Side-chain requirements of a nanobody interface with a bacterial helix-turn-helix protein

The site on the target, a bacterial helix-turn-helix domain-containing protein, posed a problem of mixed chemistry. Its helices presented leucine, valine and phenylalanine beside threonine, glutamine and glutamate, while the adjoining loops added further polar and charged groups. A nanobody had to cover the nonpolar surface without leaving those groups stripped of water and short of partners. Nothing described here was measured: every structure and every verdict on binding came from computation.

The target sequence was: MTSLSSQERTVIQTLLELNYSVRAIARFIKRSPSTVSIEIHQVTPYKAEVAHALALKKRHLPGRHDTLTPAIAVFLNHHIGILKWSPETAAHVLGLPFKTIYNWLNAGRLKLSLADLPDKG

The starting nanobody sequence was: QVQLVESGGGLVQAGGSLRLSCAASGFTSSPNAMGWYRQAPGKQRELVAAISSYGTTVYADFVKGRFTISRGNAKNTVYLQMNSLSVEDTAVYYCATSAYDPRSGESKMYWGQGTQVTVSS

Co-folded model of the target and the binder:
């Protein structure tokens, strides 16, 4: 079993932007078309940064994330506060209802404010 | 009138350097990825390097760290810095991009006229 590297994910994203087919991308990175197809459909539109975070979450943040732990707080503060992700994207990666992130923010449980959020995003 | 205009090609000695430039104009929306391809006589056109709308980069295996793609501040210009050139790099280099065409409702690939790079021993 060989998981996709972050470099492979950036290649997939870039070639998708150049209108390459799944089969052409697979040929370029020397992976099966099914591997590429499964990867692309994890998030729509495909963004390598988000796809890589999904993979890392599975390795480092297994299980349900409906309790605000220090690890989840670090994830949210970094990806929303620094990387400027929308709460919807962060919720998608964590497998949470988007409302849960706003509940934590409104309760003062994160080192974020509404000013740190992207537009209505 | 979508145009891609390449510049910077020419004759250079082996071991030398060239910087290719490509300016995109006439797009109604920002281009997606932009890239460089090359075609040597009797060979198929092949990807050299590409850069996504998010700044992630792709290089063909034969580049081996010798070339660097970058994108201008306005995102409609792309550069290819080519170092440590060898005779095998002799080819016509083409700029390419994909951009959404609202009249057709689909993304299309656009190509420049090409610029000749000739590496002498």
């Amino acid at each position: 079993m060989t998981s996709l590297s972050s470099q492979e994910r950036t290649v997939i994203q870039t070639l998708l932007e150049l209108n390459y087919s799944v089969r052409a991308i697979a040929r370029f990175i020397k992976r099966s078309p099914s591997t590429v197809s499964i990867e692309i459909h994890q998030v729509t539109p495909y963004k390598a940064e988000v796809a890589h975070a999904l993979a890392l979450k599975k390795r480092h943040l297994p299980g349900r994330h409906d309790t605000l732990t220090p690890a989840i707080a670090v994830f949210l503060n970094h990806h929303i506060g620094i990387l400027k992700w929308s709460p919807e994207t962060a919720a998608h990666v964590l497998g949470l209802p988007f409302k849960t992130i706003y509940n934590w923010l409104n309760a003062g449980r994160l080192k974020l404010s509404l000013a740190d959020l992207p537009d209505k995003g | 009138q979508v145009q891609l205009v390449e510049s910077g090609g020419g004759l250079v000695q082996a071991g030398g350097s060239l910087r290719l430039s490509c300016a995109a104009s006439g797009f109604t929306s920002s281009p997606n990825a932009m890239g460089w391809y090359r075609q040597a006589p009797g060979k198929q056109r092949e990807l050299v390097a590409a850069i996504s709308s998010y700044g992630t980069t792709v290089y063909a295996d034969f580049v081996k760290g010798r070339f660097t793609i970058s994108r201008g501040n306005a995102k409609n210009t792309v550069y290819l810095q080519m170092n440590s050139l060898s005779v095998e790099d002799t080819a016509v280099y083409y700029c390419a991009t994909s951009a959404y065409d609202p009249r057709s409702g689909e993304s299309k690939m656009y190509w420049g006229q090409g610029t000749q790079v000739t590496v002498s021993s």

Residues were numbered sequentially along each chain, not by an antibody convention. In the starting model, target E17 formed hydrogen bonds with all three binding loops of the nanobody, through A33 in CDR1, S53 in CDR2 and S98 in CDR3. Binder A33, S98 and M109 lay against target L18, and binder V58 rested on target V11, T14 and F28. From the framework, L47 also met target F28, Y37 hydrogen-bonded to target Y20, and D61 formed a salt bridge with target K30. Each mutant was made from, and compared with, the best design so far, termed the baseline.

Relative to the baseline, S53K+S107L made the nanobody an equivalent predicted binder. Binder K53 kept the backbone hydrogen bond to target E17 but lacked the one made by the serine hydroxyl. Binder L107 packed against target N19 in place of a backbone hydrogen bond, and the bond from binder T56 to target T14 disappeared. Either these bonds contributed little or the new packing offset their loss. Neither change was kept.

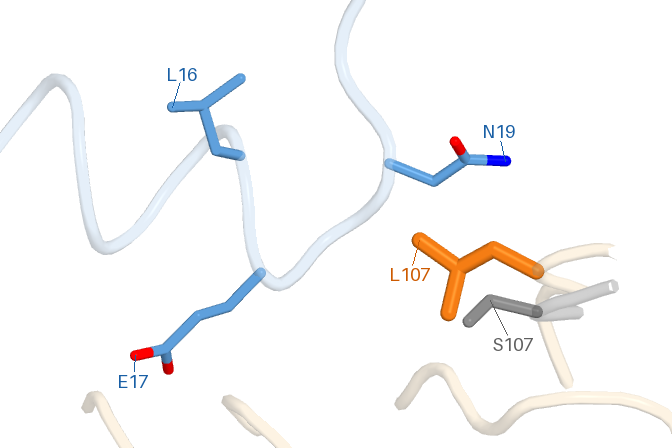
S107L is shown near target L16, E17 and N19, with the old side chain in gray, the new one in orange and target residues in blue. These views use one predicted model apiece and draw its polar contacts as dashes; a bond that most other predictions lack is treated as absent in the text.

S53F yielded a nanobody predicted to grip the target less firmly than the baseline. Binder S53 had bonded to target E17 through both backbone and side chain, whereas the mutant could not be placed reliably. Since lysine had been tolerated, the rigid aromatic ring was a likelier cause than the missing hydroxyl alone.

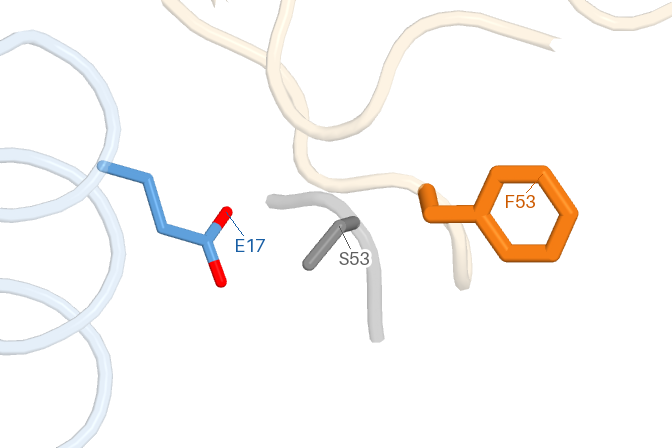
S53F is shown beside target E17.

Predicted binding worsened with M109F. Binder M109 had lain against target L18 and N19, and no dependable model of the complex emerged with phenylalanine. Both side chains are nonpolar, so the difference may have been one of shape, since methionine can bend to follow a surface that a flat ring cannot.

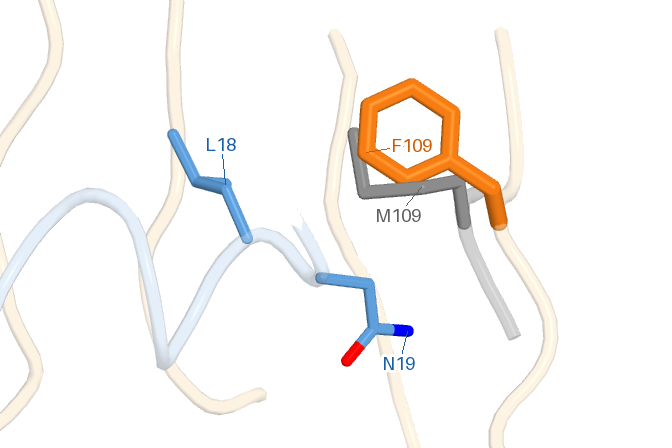
M109F is shown with target L18 and N19.

V58S made the nanobody a far poorer predicted binder than the baseline. Binder V58 had covered target V11, T14 and F28, and the serine mutant had no trustworthy bound arrangement. Exchanging a branched hydrocarbon for a small polar group probably left this largely nonpolar patch without an adequate partner.

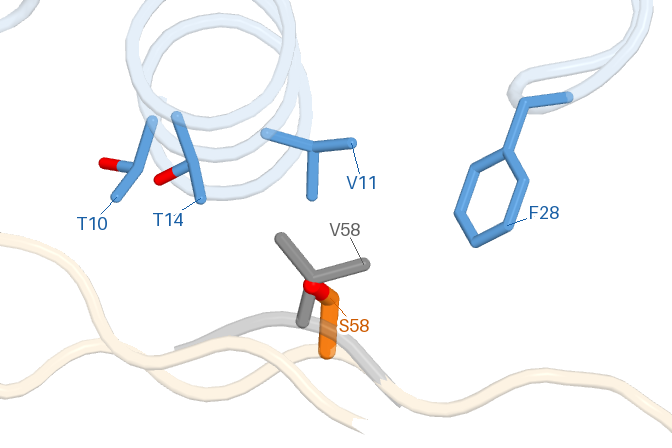
V58S is shown with target T10, V11, T14 and F28.

T97M yielded a nanobody expected to grip about as firmly as the baseline. Binder T97 had only grazed target L18, and methionine found no consistent contact, so its added nonpolar surface apparently went unused. The backbone hydrogen bond from binder A33 to target E17 was lost without evident cost. The starting design remained the baseline.

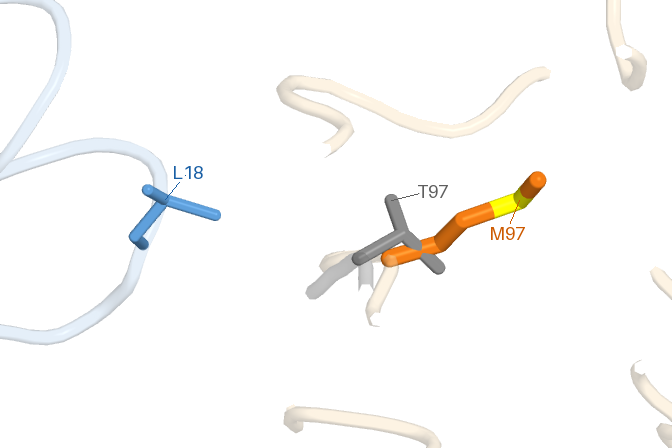
T97M is shown near target L18.

Predicted binding improved with Y54S+S107R. Binder Y54 had packed against target Q13 and K47, whereas the much smaller serine hydrogen-bonded to Q13. Binder R107 retained the backbone bond to target N19, and the bond from binder T56 to target T14 was lost. A short hydroxyl side chain plausibly suited the glutamine amide better than a bulky ring did, but the two changes were not separated and neither could be given the credit. This mutant became the baseline.

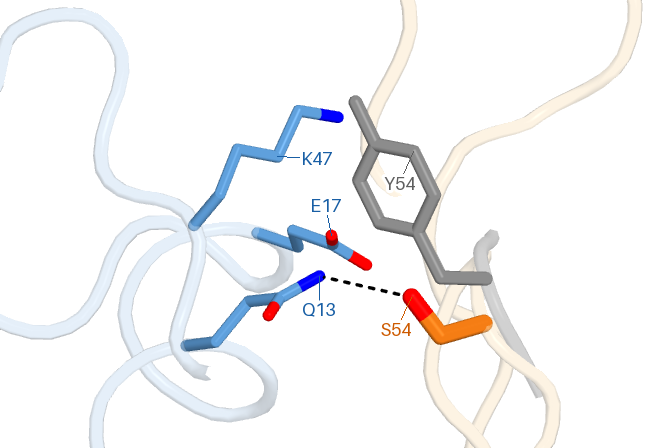
Y54S is shown with target Q13, E17 and K47.

Relative to the new baseline, V58T gave an equivalent predicted binder and was not adopted. Threonine still packed against target V11 and F28, although no longer against T14. It has nearly the shape of valine while carrying a hydroxyl like serine, so the earlier loss with serine probably reflected missing bulk more than added polarity.

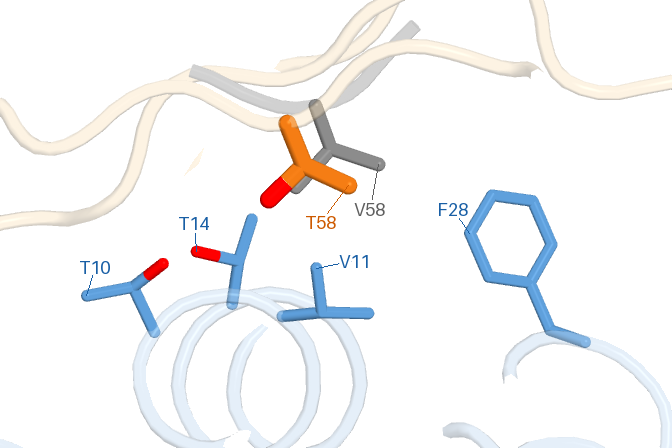
V58T is shown with target T10, V11, T14 and F28.

S98D yielded a nanobody predicted to grip far less firmly than the baseline. Binder S98 had hydrogen-bonded to the backbone of target E17 and packed against L18, and the aspartate mutant could not be positioned with confidence. A carboxylate cannot donate a hydrogen bond as serine does, and it would presumably be costly to bury between a leucine and a glutamate of like charge.

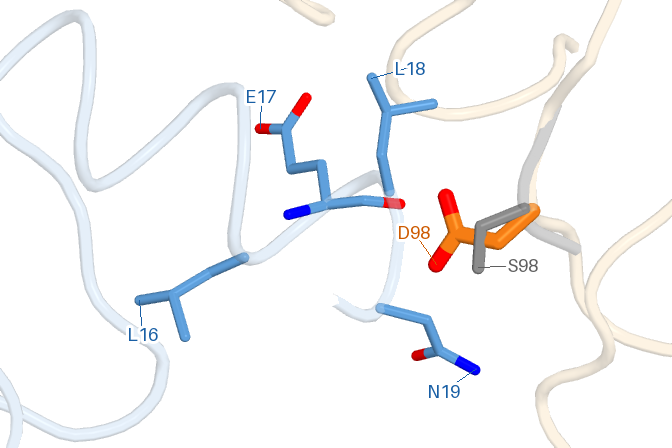
S98D is shown with target L16, E17, L18 and N19, the mutant having been laid onto the pose of the earlier design.

Modelled binding held with N32Y. In this baseline binder N32 only brushed target E17, and tyrosine did no more. The position appeared to have room for a large side chain but little to offer it, and asparagine was retained.

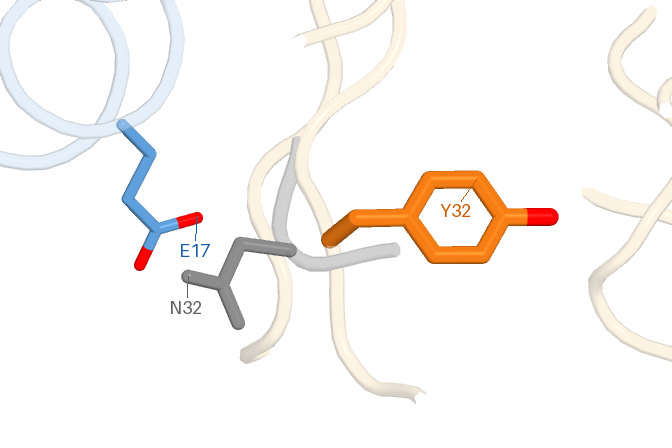
N32Y is shown beside target E17.

Compared with the baseline, S53G+Y59S made the nanobody a poorer predicted binder. Glycine at binder position 53 lost both hydrogen bonds to target E17 and kept only a glancing contact, while position 59 remained at the fringe of target F28. The lost bonds offered the more obvious explanation, particularly as the tolerated lysine had preserved the backbone bond. A structural role for binder Y59 could not be excluded, however.

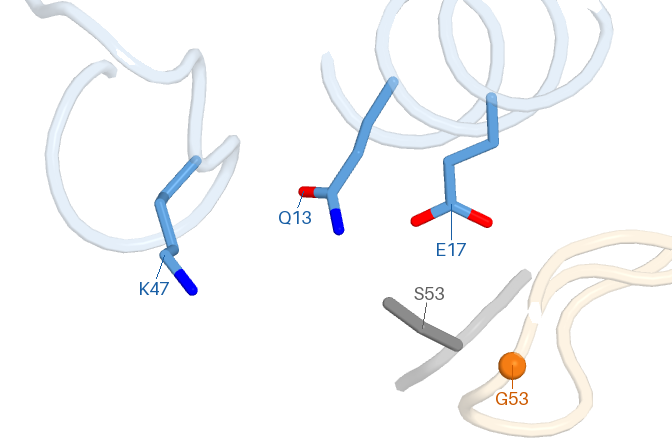
S53G is shown with target Q13, E17 and K47.

T56S yielded a nanobody computed to grip about as firmly as the baseline, and it was not carried forward. Serine packed against target T10 as binder T56 had done, which suggested that the threonine methyl group mattered little.

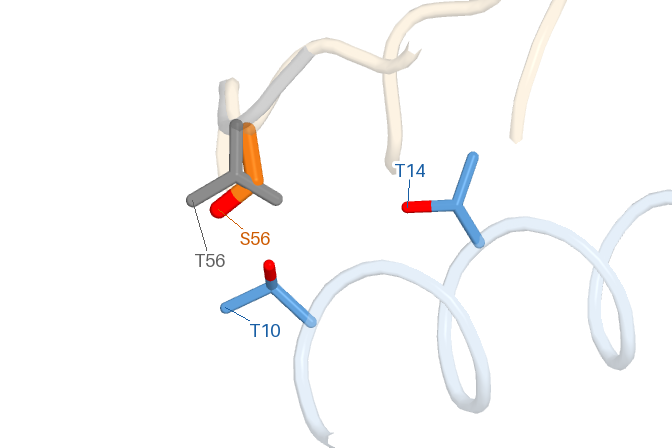
T56S is shown with target T10 and T14.

Predicted binding held with Y59W. Like binder Y59, the tryptophan scarcely reached target F28, so the larger ring added no real packing. The hydrogen bond from binder S98 to the backbone of target E17 was lost without apparent penalty, hinting that S98D had suffered from more than the loss of that bond. The baseline was unchanged.

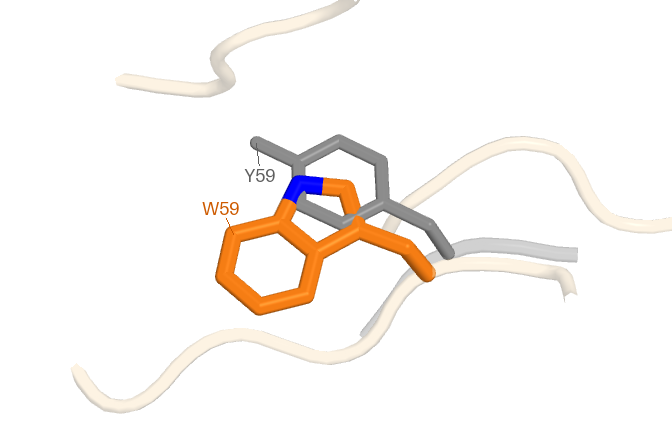
Y59W is shown alone, with no target residue close enough to be drawn.

Relative to the baseline, T56G made the nanobody a far better predicted binder. Binder T56 had packed against target T10, whereas glycine only skimmed T10 and T14, and a new hydrogen bond appeared between binder S53 and target K47. The reduced local contact did not itself explain the gain. Because serine had made no difference, the benefit may have required removing the side chain altogether, letting CDR2 settle differently or adopt a backbone conformation favored by glycine. This mutant became the baseline.

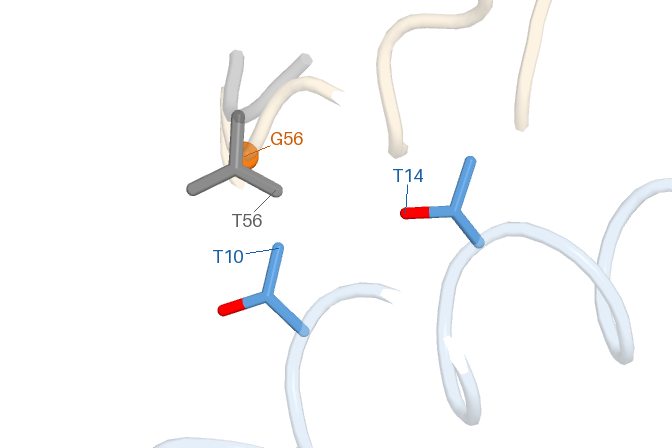
T56G is shown with target T10 and T14.

N32L+R107K yielded a nanobody expected to grip about as firmly as this baseline. Binder N32 now lay against target E17, and leucine did likewise. Binder R107 had only light contact with target E17 and N19 in this background, whereas lysine packed against both, bonded to the backbone of target L16 and used its own backbone to bond to N19. The additional contacts brought no net predicted advantage, and neither change was kept.

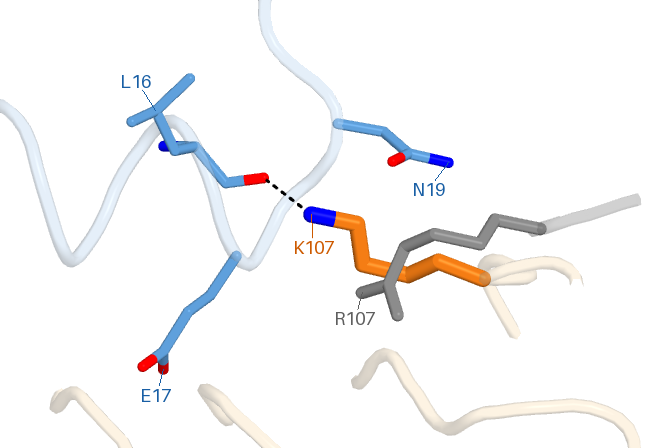
R107K is shown with target L16, E17 and N19.

Predicted binding worsened greatly with S52G+T97Q. Binder S52 had packed against target T14, but glycine made only marginal contact with T14 and E17. Glutamine lost the slight contact of binder T97 with target L18, and the bond from binder S53 to target K47 disappeared. The earlier tolerance of methionine at position 97 pointed toward a loosening of CDR2 by S52G, although glutamine might have done harm of its own.

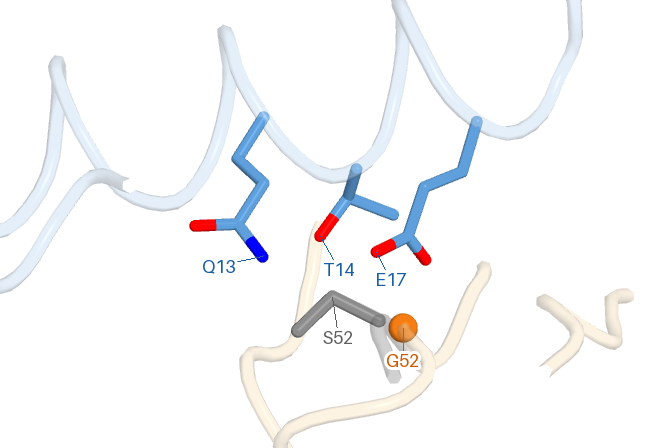
S52G is shown with target Q13, T14 and E17.

S54K made the nanobody a far poorer predicted binder than the baseline. The hydrogen bond from binder S54 to target Q13 gave way to a faint contact, and binder S53 again lost its bond to target K47. A long, positively charged side chain may have been repelled by that target lysine while fitting poorly against the glutamine.

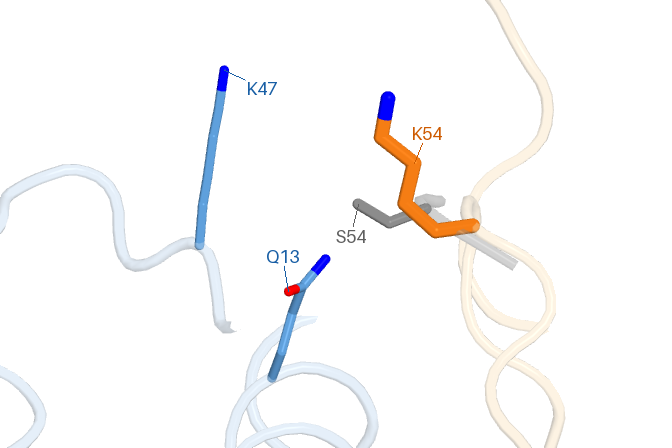
S54K is shown with target Q13 and K47.

The best design overall therefore carried Y54S+T56G+S107R, and it was predicted to bind far better than the starting nanobody. Its modelled interface, which also included a backbone hydrogen bond from binder T57 to target Q7, was of moderate confidence.

The final sequence was: QVQLVESGGGLVQAGGSLRLSCAASGFTSSPNAMGWYRQAPGKQRELVAAISSSGGTVYADFVKGRFTISRGNAKNTVYLQMNSLSVEDTAVYYCATSAYDPRSGERKMYWGQGTQVTVSS

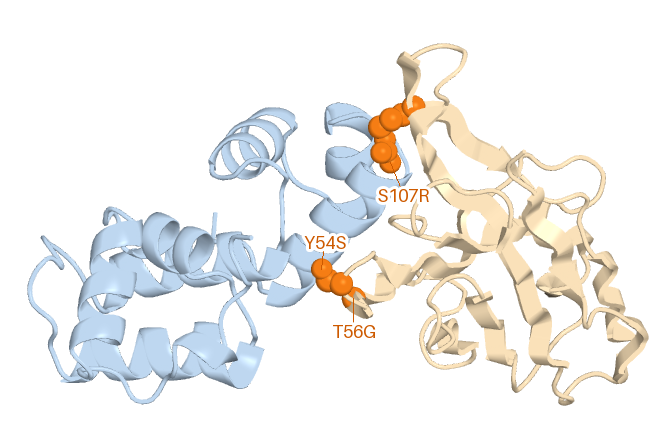
The whole final complex is shown with the target in pale blue, the binder in pale orange and the side chains that differ from the start as orange spheres.

Taken together, the predictions favored a binder that engaged target E17 through A33 and S53 while covering the nonpolar surface nearby. Target V11 and F28 called for a branched side chain, valine or threonine, at binder position 58, with framework L47 alongside. Target L18 was best served by a small, neutral serine at binder position 98 and a flexible methionine at 109. In CDR2 the preferred residues were small: serine at 52 against target T14, serine at 53 bonding to target E17 and K47, serine at 54 bonding to target Q13, and glycine at 56. The preferences at 52 and, over tyrosine, at 54 rested on paired changes.

The predictions disfavored phenylalanine at binder positions 53 and 109, aspartate at 98, lysine at 54 and serine at 58. Glycine was no general remedy, since both mutants that placed it at 52 or 53 fared worse, and larger side chains at the peripheral positions 32, 59 and 97 brought no gain. The favored surface combined well-fitted nonpolar contacts with a compact, uncharged CDR2 tip facing the polar groups of the target.